Client: The target is an SbsA Ig-like domain-containing protein from a Chloroflexota bacterium: MLLGHGPTVLSFDVVPTAPGYQVRVKFDADLRPETVTTDTIKVRDSDGKLVISQIAFDPDNHTATLTLTLRPGSTYQLVVTTGVTDVNGVTMADEYHASLVISG

The starting binder is: RLVLEEAGGGDFDLEEIESDPNWIAYEKFSKEQKEALVEQAAEELDIDEDDLKDREMFVNFPPGYPITLLLRRGDGEFYLFRYVN

Modelled complex:
Amino acid sequence: MLLGHGPTVLSFDVVPTAPGYQVRVKFDADLRPETVTTDTIKVRDSDGKLVISQIAFDPDNHTATLTLTLRPGSTYQLVVTTGVTDVNGVTMADEYHASLVISG
Amino acid sequence: RLVLEEAGGGDFDLEEIESDPNWIAYEKFSKEQKEALVEQAAEELDIDEDDLKDREMFVNFPPGYPITLLLRRGDGEFYLFRYVN
């Protein structure tokens, strides 16, 4: 981890919280909390527009949780940028992109 | 795309809002989130973006409710708006 790659995304999931959703993103390393923001971890709709969200970070579980409103039956893009930084000051090597398909 | 709808008015206790972790002051949002809020709200509310940036705004992400905006308008009163899809 140190001097190698920086943090990476291990997994994510989408949890309905009626009527909203949470998108939870788990990392493989301890992160600097100040680098876990809605600028560095975000969700865009199919038109590329930002979905407004709140973010919380659980350092013990290396998990960032976004709270947001998503439309059932739609597809979104999760973007985790290289601004996300581990405790040693190493940034992510590449942006992480994933499709979020919200069941209708 | 999110659309703002006026959700109602009433007395708002600023001390309760500022102490409630579900109400996030505009200044605490990321740069792009701020830009999105201002652009969308300015268009929907017919307010100058530069003027809107200087106003007190809070956004609520409550369980069970849509994202909500609390905005102090030019008359000095707070108004409640709800984001919907």

Consultant: All structures and binding outcomes here are computer predictions, not measurements.

Client: The first step is Y65E with Y83F. The binder's loop residue Tyr65 grazes target Pro19; strand residue Tyr83 has no steady contact. Is this variant predicted to outperform the start?

Consultant: Yes, and it becomes the running best. Glu65 skims target Pro19 and Gly20, while Phe83 stays unengaged. Binder Arg1 and Ile67 now meet target Arg71 and Thr69 respectively, so the benefit may be indirect.

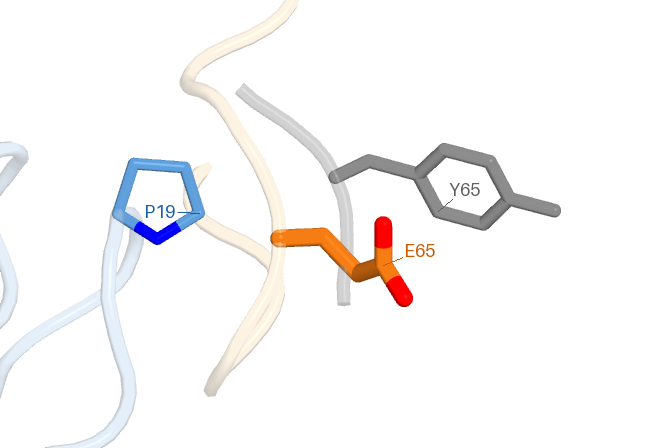
Y65E near target Pro19, with old side chains gray, new ones orange and target residues blue. Dashes in these pictures mark polar contacts in a single prediction; the text counts only contacts that most of the models share.

Client: Would you expect N85Q to loosen the hold? The binder's terminal Asn85 brushes target Arg71 and Pro72.

Consultant: Yes, the predicted hold loosens. The longer amide only grazes target Thr69 and Arg71, and binder Arg1 leaves Arg71, possibly explaining the decline.

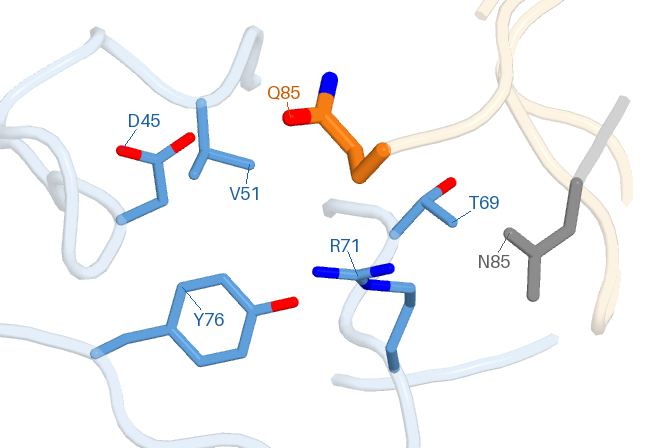
N85Q with target Val51, Thr69 and Arg71.

Client: Binder loop residues Arg1 and Ile24 rest against target Arg71 and Gln54 respectively. My colleague expects R1Y with I24L to bind more poorly. Is that so?

Consultant: The prediction agrees. No reliable bound arrangement emerges, so either change could be responsible.

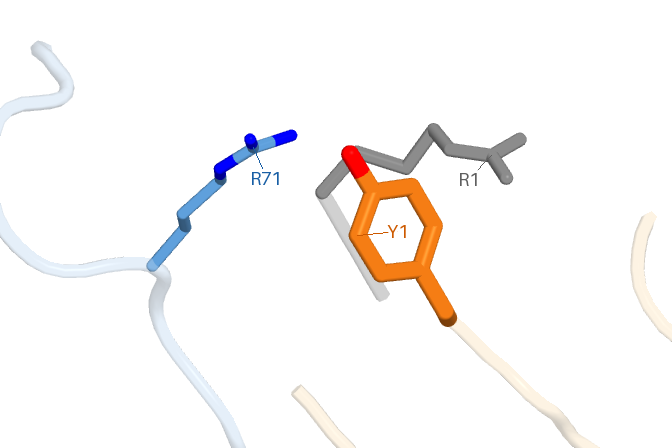
R1Y beside target Arg71.

Client: What do L2P, L14I and I67A do to predicted affinity? In the binder's loops, Leu2 and Ile67 lie against target Thr69, with Ile67 also making a backbone hydrogen bond. Helical Leu14 has no lasting contact.

Consultant: They raise it, and all three carry forward. Pro2 touches target Thr69 and Leu70, Ala67 keeps the hydrogen bond, and Ile14 stays unengaged. Binder Arg1 shifts its packing to target Asp45 and Lys49. Proline's rigidity may settle the terminus, though its effect is not isolated.

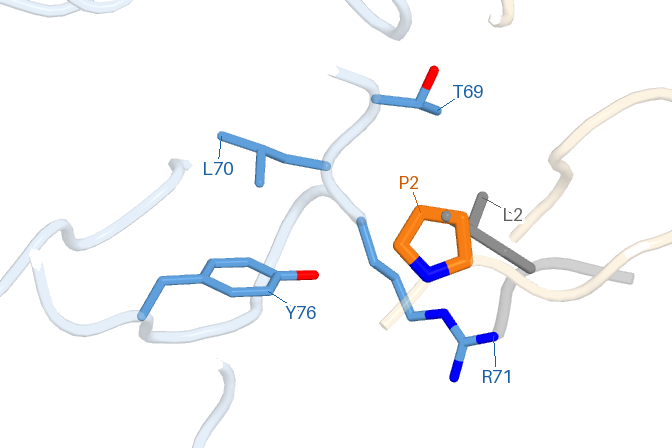
L2P with target Thr69, Leu70 and Arg71.

Client: Do R1V, L37K and E39N weaken predicted binding? Binder Arg1 hydrogen-bonds to target Asp45, Leu50 and Arg71. In the second helix, Leu37 meets target Ile52, while Glu39 has no steady partner.

Consultant: Yes, greatly, leaving no credible complex. A charged lysine against hydrophobic Ile52 is one plausible cause.

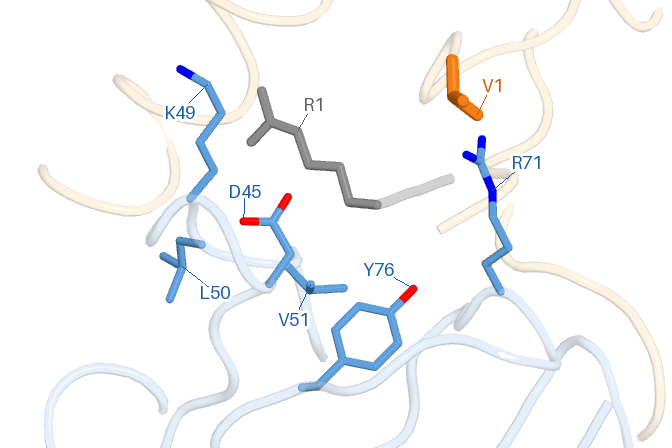
R1V with target Asp45, Lys49, Leu50 and Arg71.

Client: Next are F29V, K31Y and Q33M. Binder Phe29, in a loop, touches target Ile52, and helical Lys31 skims target Asp39. Helical Gln33 contacts target Thr38, Leu50 and Ile52 and hydrogen-bonds to Ser53's backbone. Should this outperform the running best?

Consultant: No, it is predicted to underperform badly, and its placement is uncertain. Methionine cannot reproduce glutamine's hydrogen bond and valine offers less surface than phenylalanine; either may matter.

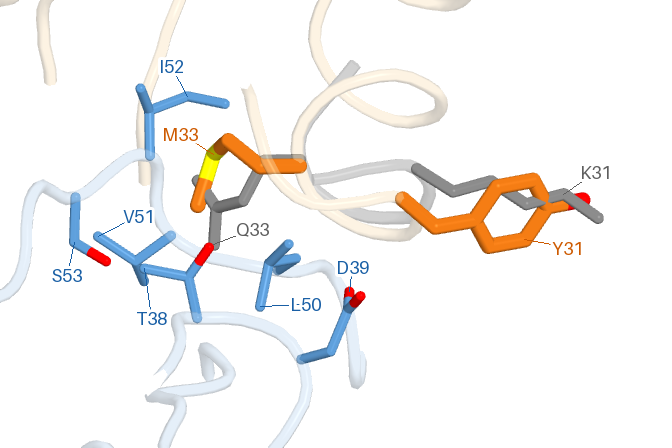
Q33M and K31Y with target Asp39, Ile52 and Ser53.

Client: Binder Asn85 now rests against target Arg71. Would you expect N85Q to loosen the hold here?

Consultant: No, the predicted hold is about unchanged, so Asn85 stays. Gln85 keeps that contact and adds a backbone hydrogen bond to Arg71. Its effect apparently depends on the surrounding sequence.

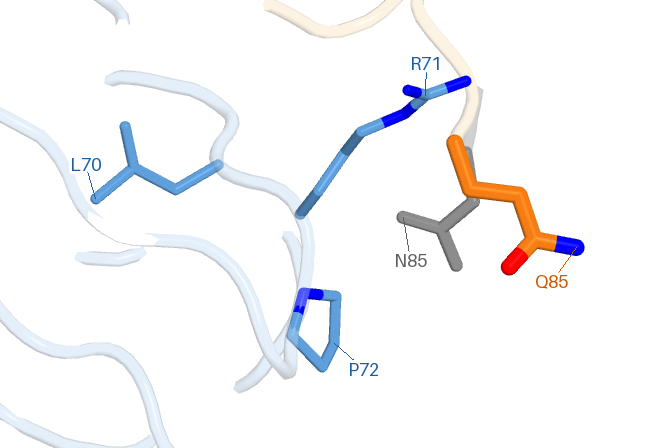
N85Q with target Leu70, Arg71 and Pro72.

Client: My colleague suspects L37F binds more poorly, given that binder Leu37 sits against target Ile52. Your opinion?

Consultant: The prediction is far poorer, with no dependable binding geometry. Hydrophobicity alone seems insufficient: a bulky, rigid ring may not fit where leucine does.

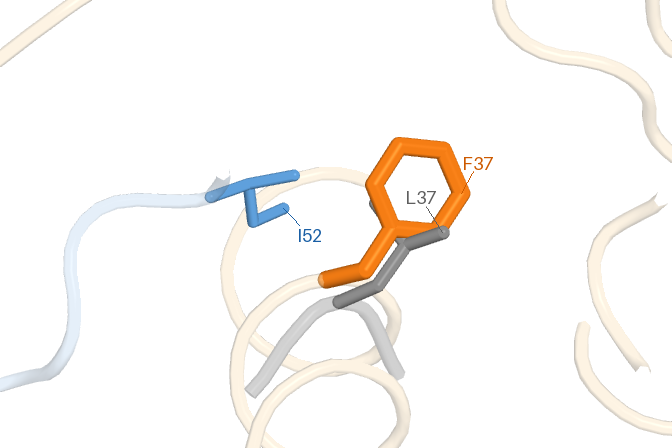
L37F beside target Ile52.

Client: What does F61N do to computed affinity? The binder's loop residue Phe61 spans target Ile52, Ser53, Gln54 and Thr67.

Consultant: It lowers it sharply, and no convincing complex forms. A small polar amide probably cannot replace the ring's broad nonpolar surface.

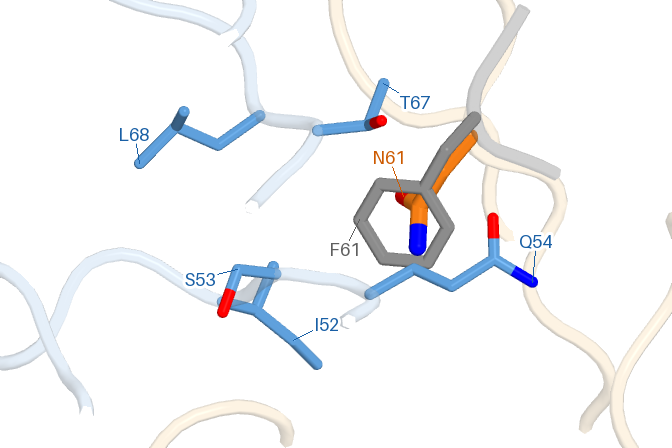
F61N with target Ile52, Ser53, Gln54 and Thr67.

Client: Do F29Y, E32L and E65R weaken predicted binding? Binder Phe29 touches target Ile52, and Glu65 skims target Pro19, Gly20 and Thr69. Helical Glu32 forms salt bridges with target Lys42 and Arg44, near Asp39 and Leu50.

Consultant: Yes, severely; the binder cannot be placed reliably. Leucine cannot form those salt bridges, a likely cost, though the other changes may contribute.

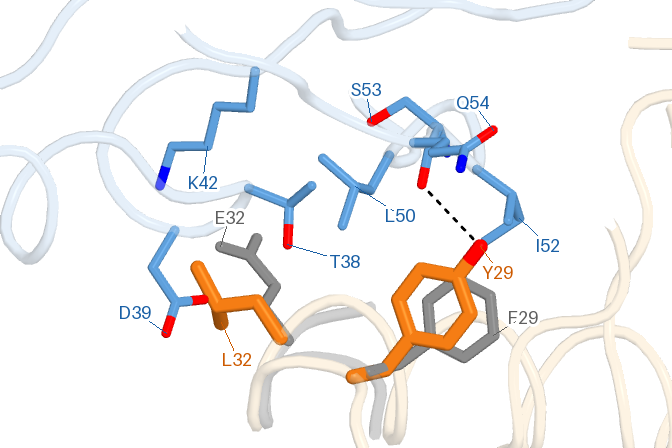
E32L and F29Y with target Lys42, Leu50 and Ile52.

Client: Binder Pro2 contacts target Thr69 and Leu70, and Ala67's backbone bonds to Thr69. Should P2N with A67H outperform the running best?

Consultant: No, it is predicted to underperform. His67 adds a hydrogen bond to Thr69, but Asn2 disengages and binder Arg1 leaves target Asp45. Lost packing may outweigh the new bond.

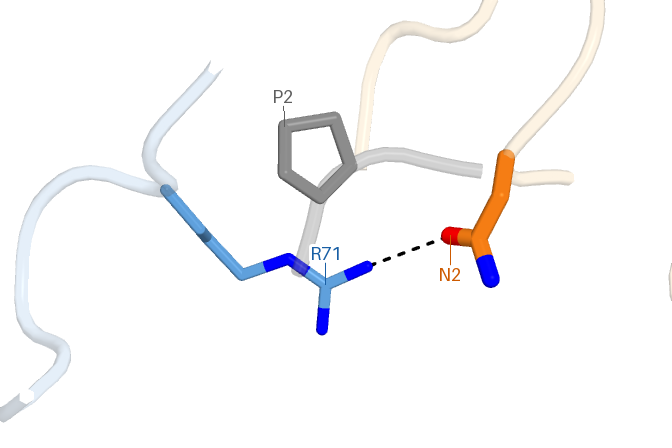
P2N near target Arg71.

Client: Would you expect P2L, E65Y and A67P to loosen the hold? All three binder residues touch target Thr69, Glu65 only lightly and Ala67 through its backbone.

Consultant: Yes, the modelled hold loosens greatly, with no trustworthy arrangement. Leu2 and Tyr65 were tolerated at the start, which casts suspicion on Pro67: proline lacks a backbone NH and restricts loop shape.

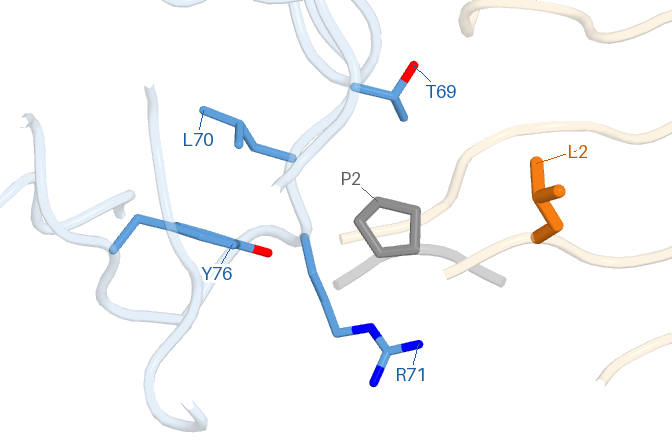
P2L with target Thr69, Leu70 and Arg71.

Client: My colleague expects poorer binding from F61L, F83W and N85Q. Binder Phe61 covers target Ile52 through Gln54 and Thr67, Phe83 now meets target Ile52 and Thr69, and Asn85 meets target Arg71. Do you agree?

Consultant: Yes, predicted binding is much poorer, without a clear docking position. N85Q alone was neutral on this design, pointing toward the lost ring at 61 or extra bulk at 83.

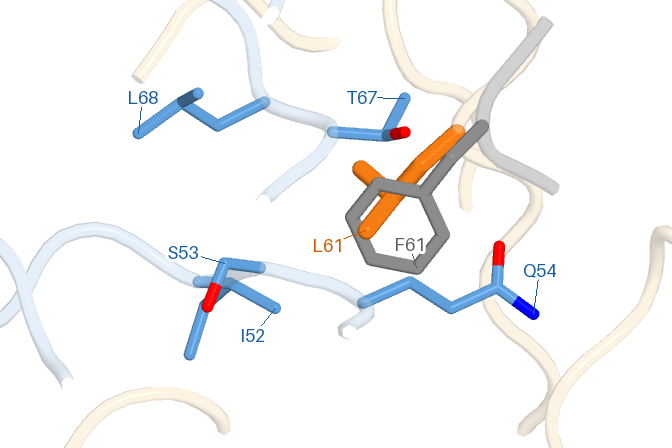
F61L with target Ile52, Ser53, Gln54 and Thr67.

Client: What do R1E and P66F do to predicted affinity? Binder Arg1 bonds to target Asp45, Leu50 and Arg71, close to like-charged Lys49. Loop residue Pro66 rests on target Pro19.

Consultant: They lower it greatly. Glu1 forms a salt bridge with target Arg71, and Phe66 touches target Pro19 and Thr69. But binder Ala67 loses its bond to Thr69 and Pro2 leaves target Leu70, perhaps because the loop rearranges.

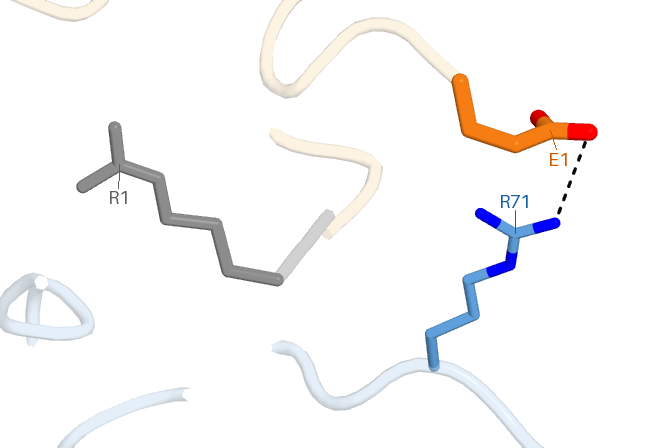
R1E beside target Arg71.

Client: Do G64H, E65N and N85W weaken predicted binding? The binder's loop residues Gly64 and Glu65 graze the target around Pro19, and Asn85 touches target Arg71.

Consultant: Yes, they do. Trp85 spreads across target Thr69 through Pro72, while His64 and Asn65 remain glancing. Binder Leu37 loses target Ile52 and Pro2 loses target Leu70, so gains at the edge may cost packing elsewhere.

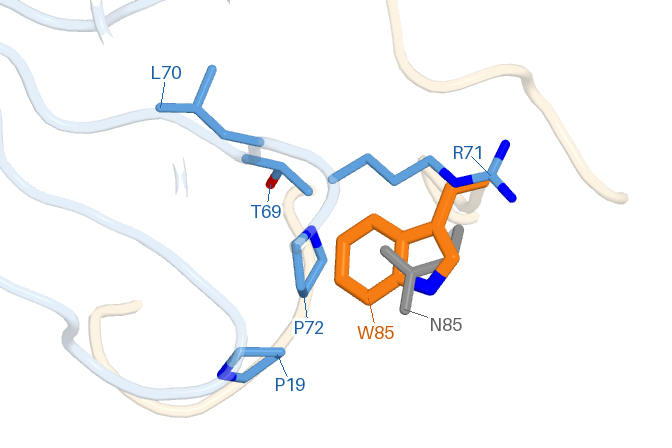
N85W with target Thr69, Leu70, Arg71 and Pro72.

Client: Binder Gln33 hydrogen-bonds to target Ser53's backbone, and Phe61 lies across target Ile52 through Gln54 and Thr67. Should Q33N with F61Y outperform the running best?

Consultant: No, it falls far behind in the prediction, with no secure placement. The shorter amide may miss Ser53, or tyrosine's hydroxyl may be hard to accommodate.

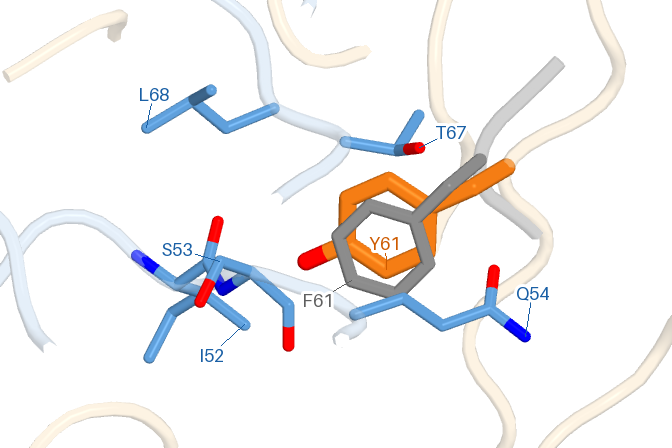
F61Y with target Ile52, Ser53, Gln54 and Thr67.

Client: Would you expect V84L to loosen the hold? Val84, near the binder's end, just brushes target Arg71.

Consultant: No, the predicted hold tightens greatly, making this the running best. Leu84 only grazes target Thr69 and Arg71, which explains little. However, binder Gln40 gains a hydrogen bond to target Leu50's backbone, Asn85 meets target Val51, and Arg1 leaves target Asp45 for Arg71. Leucine may help the binder seat differently.

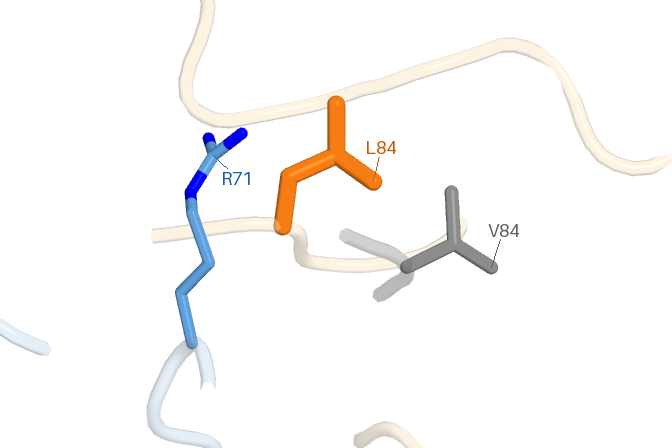
V84L beside target Arg71.

Client: Which design is best overall?

Consultant: The one carrying L2P, L14I, Y65E, I67A, Y83F and V84L, predicted to bind far better than the start, with a confidently modelled interface.

Its sequence is: RPVLEEAGGGDFDIEEIESDPNWIAYEKFSKEQKEALVEQAAEELDIDEDDLKDREMFVNFPPGEPATLLLRRGDGEFYLFRFLN

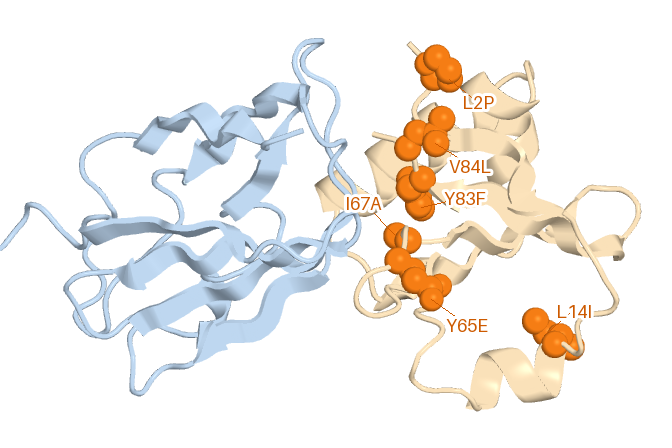
The final complex, with the target pale blue, the binder pale orange and changed side chains as orange spheres.

Client: What does this target want from a binder?

Consultant: The predictions favor close nonpolar packing around target Leu50 and Ile52, with leucine at binder position 37 and phenylalanines at 61 and 83. Polar partners surround this patch: binder Glu32 pairs with target Lys42 and Arg44, Glu43 with Lys49, and Ser30 with Thr38 and Asp39. Binder Gln33 and Gln40 reach the target's backbone at Ser53 and Leu50.

Near target Thr69 and Arg71, they favor binder Leu84, along with Pro2 and a small Ala67 that keeps its backbone bond. The clearest things to avoid are a ring at 37 and a small polar residue at 61. Replacing Arg1, Glu32 or Gln33 also fares poorly, though only tested alongside other changes. An added salt bridge or larger contact at the edge brings no predicted gain in these variants, where established contacts slip.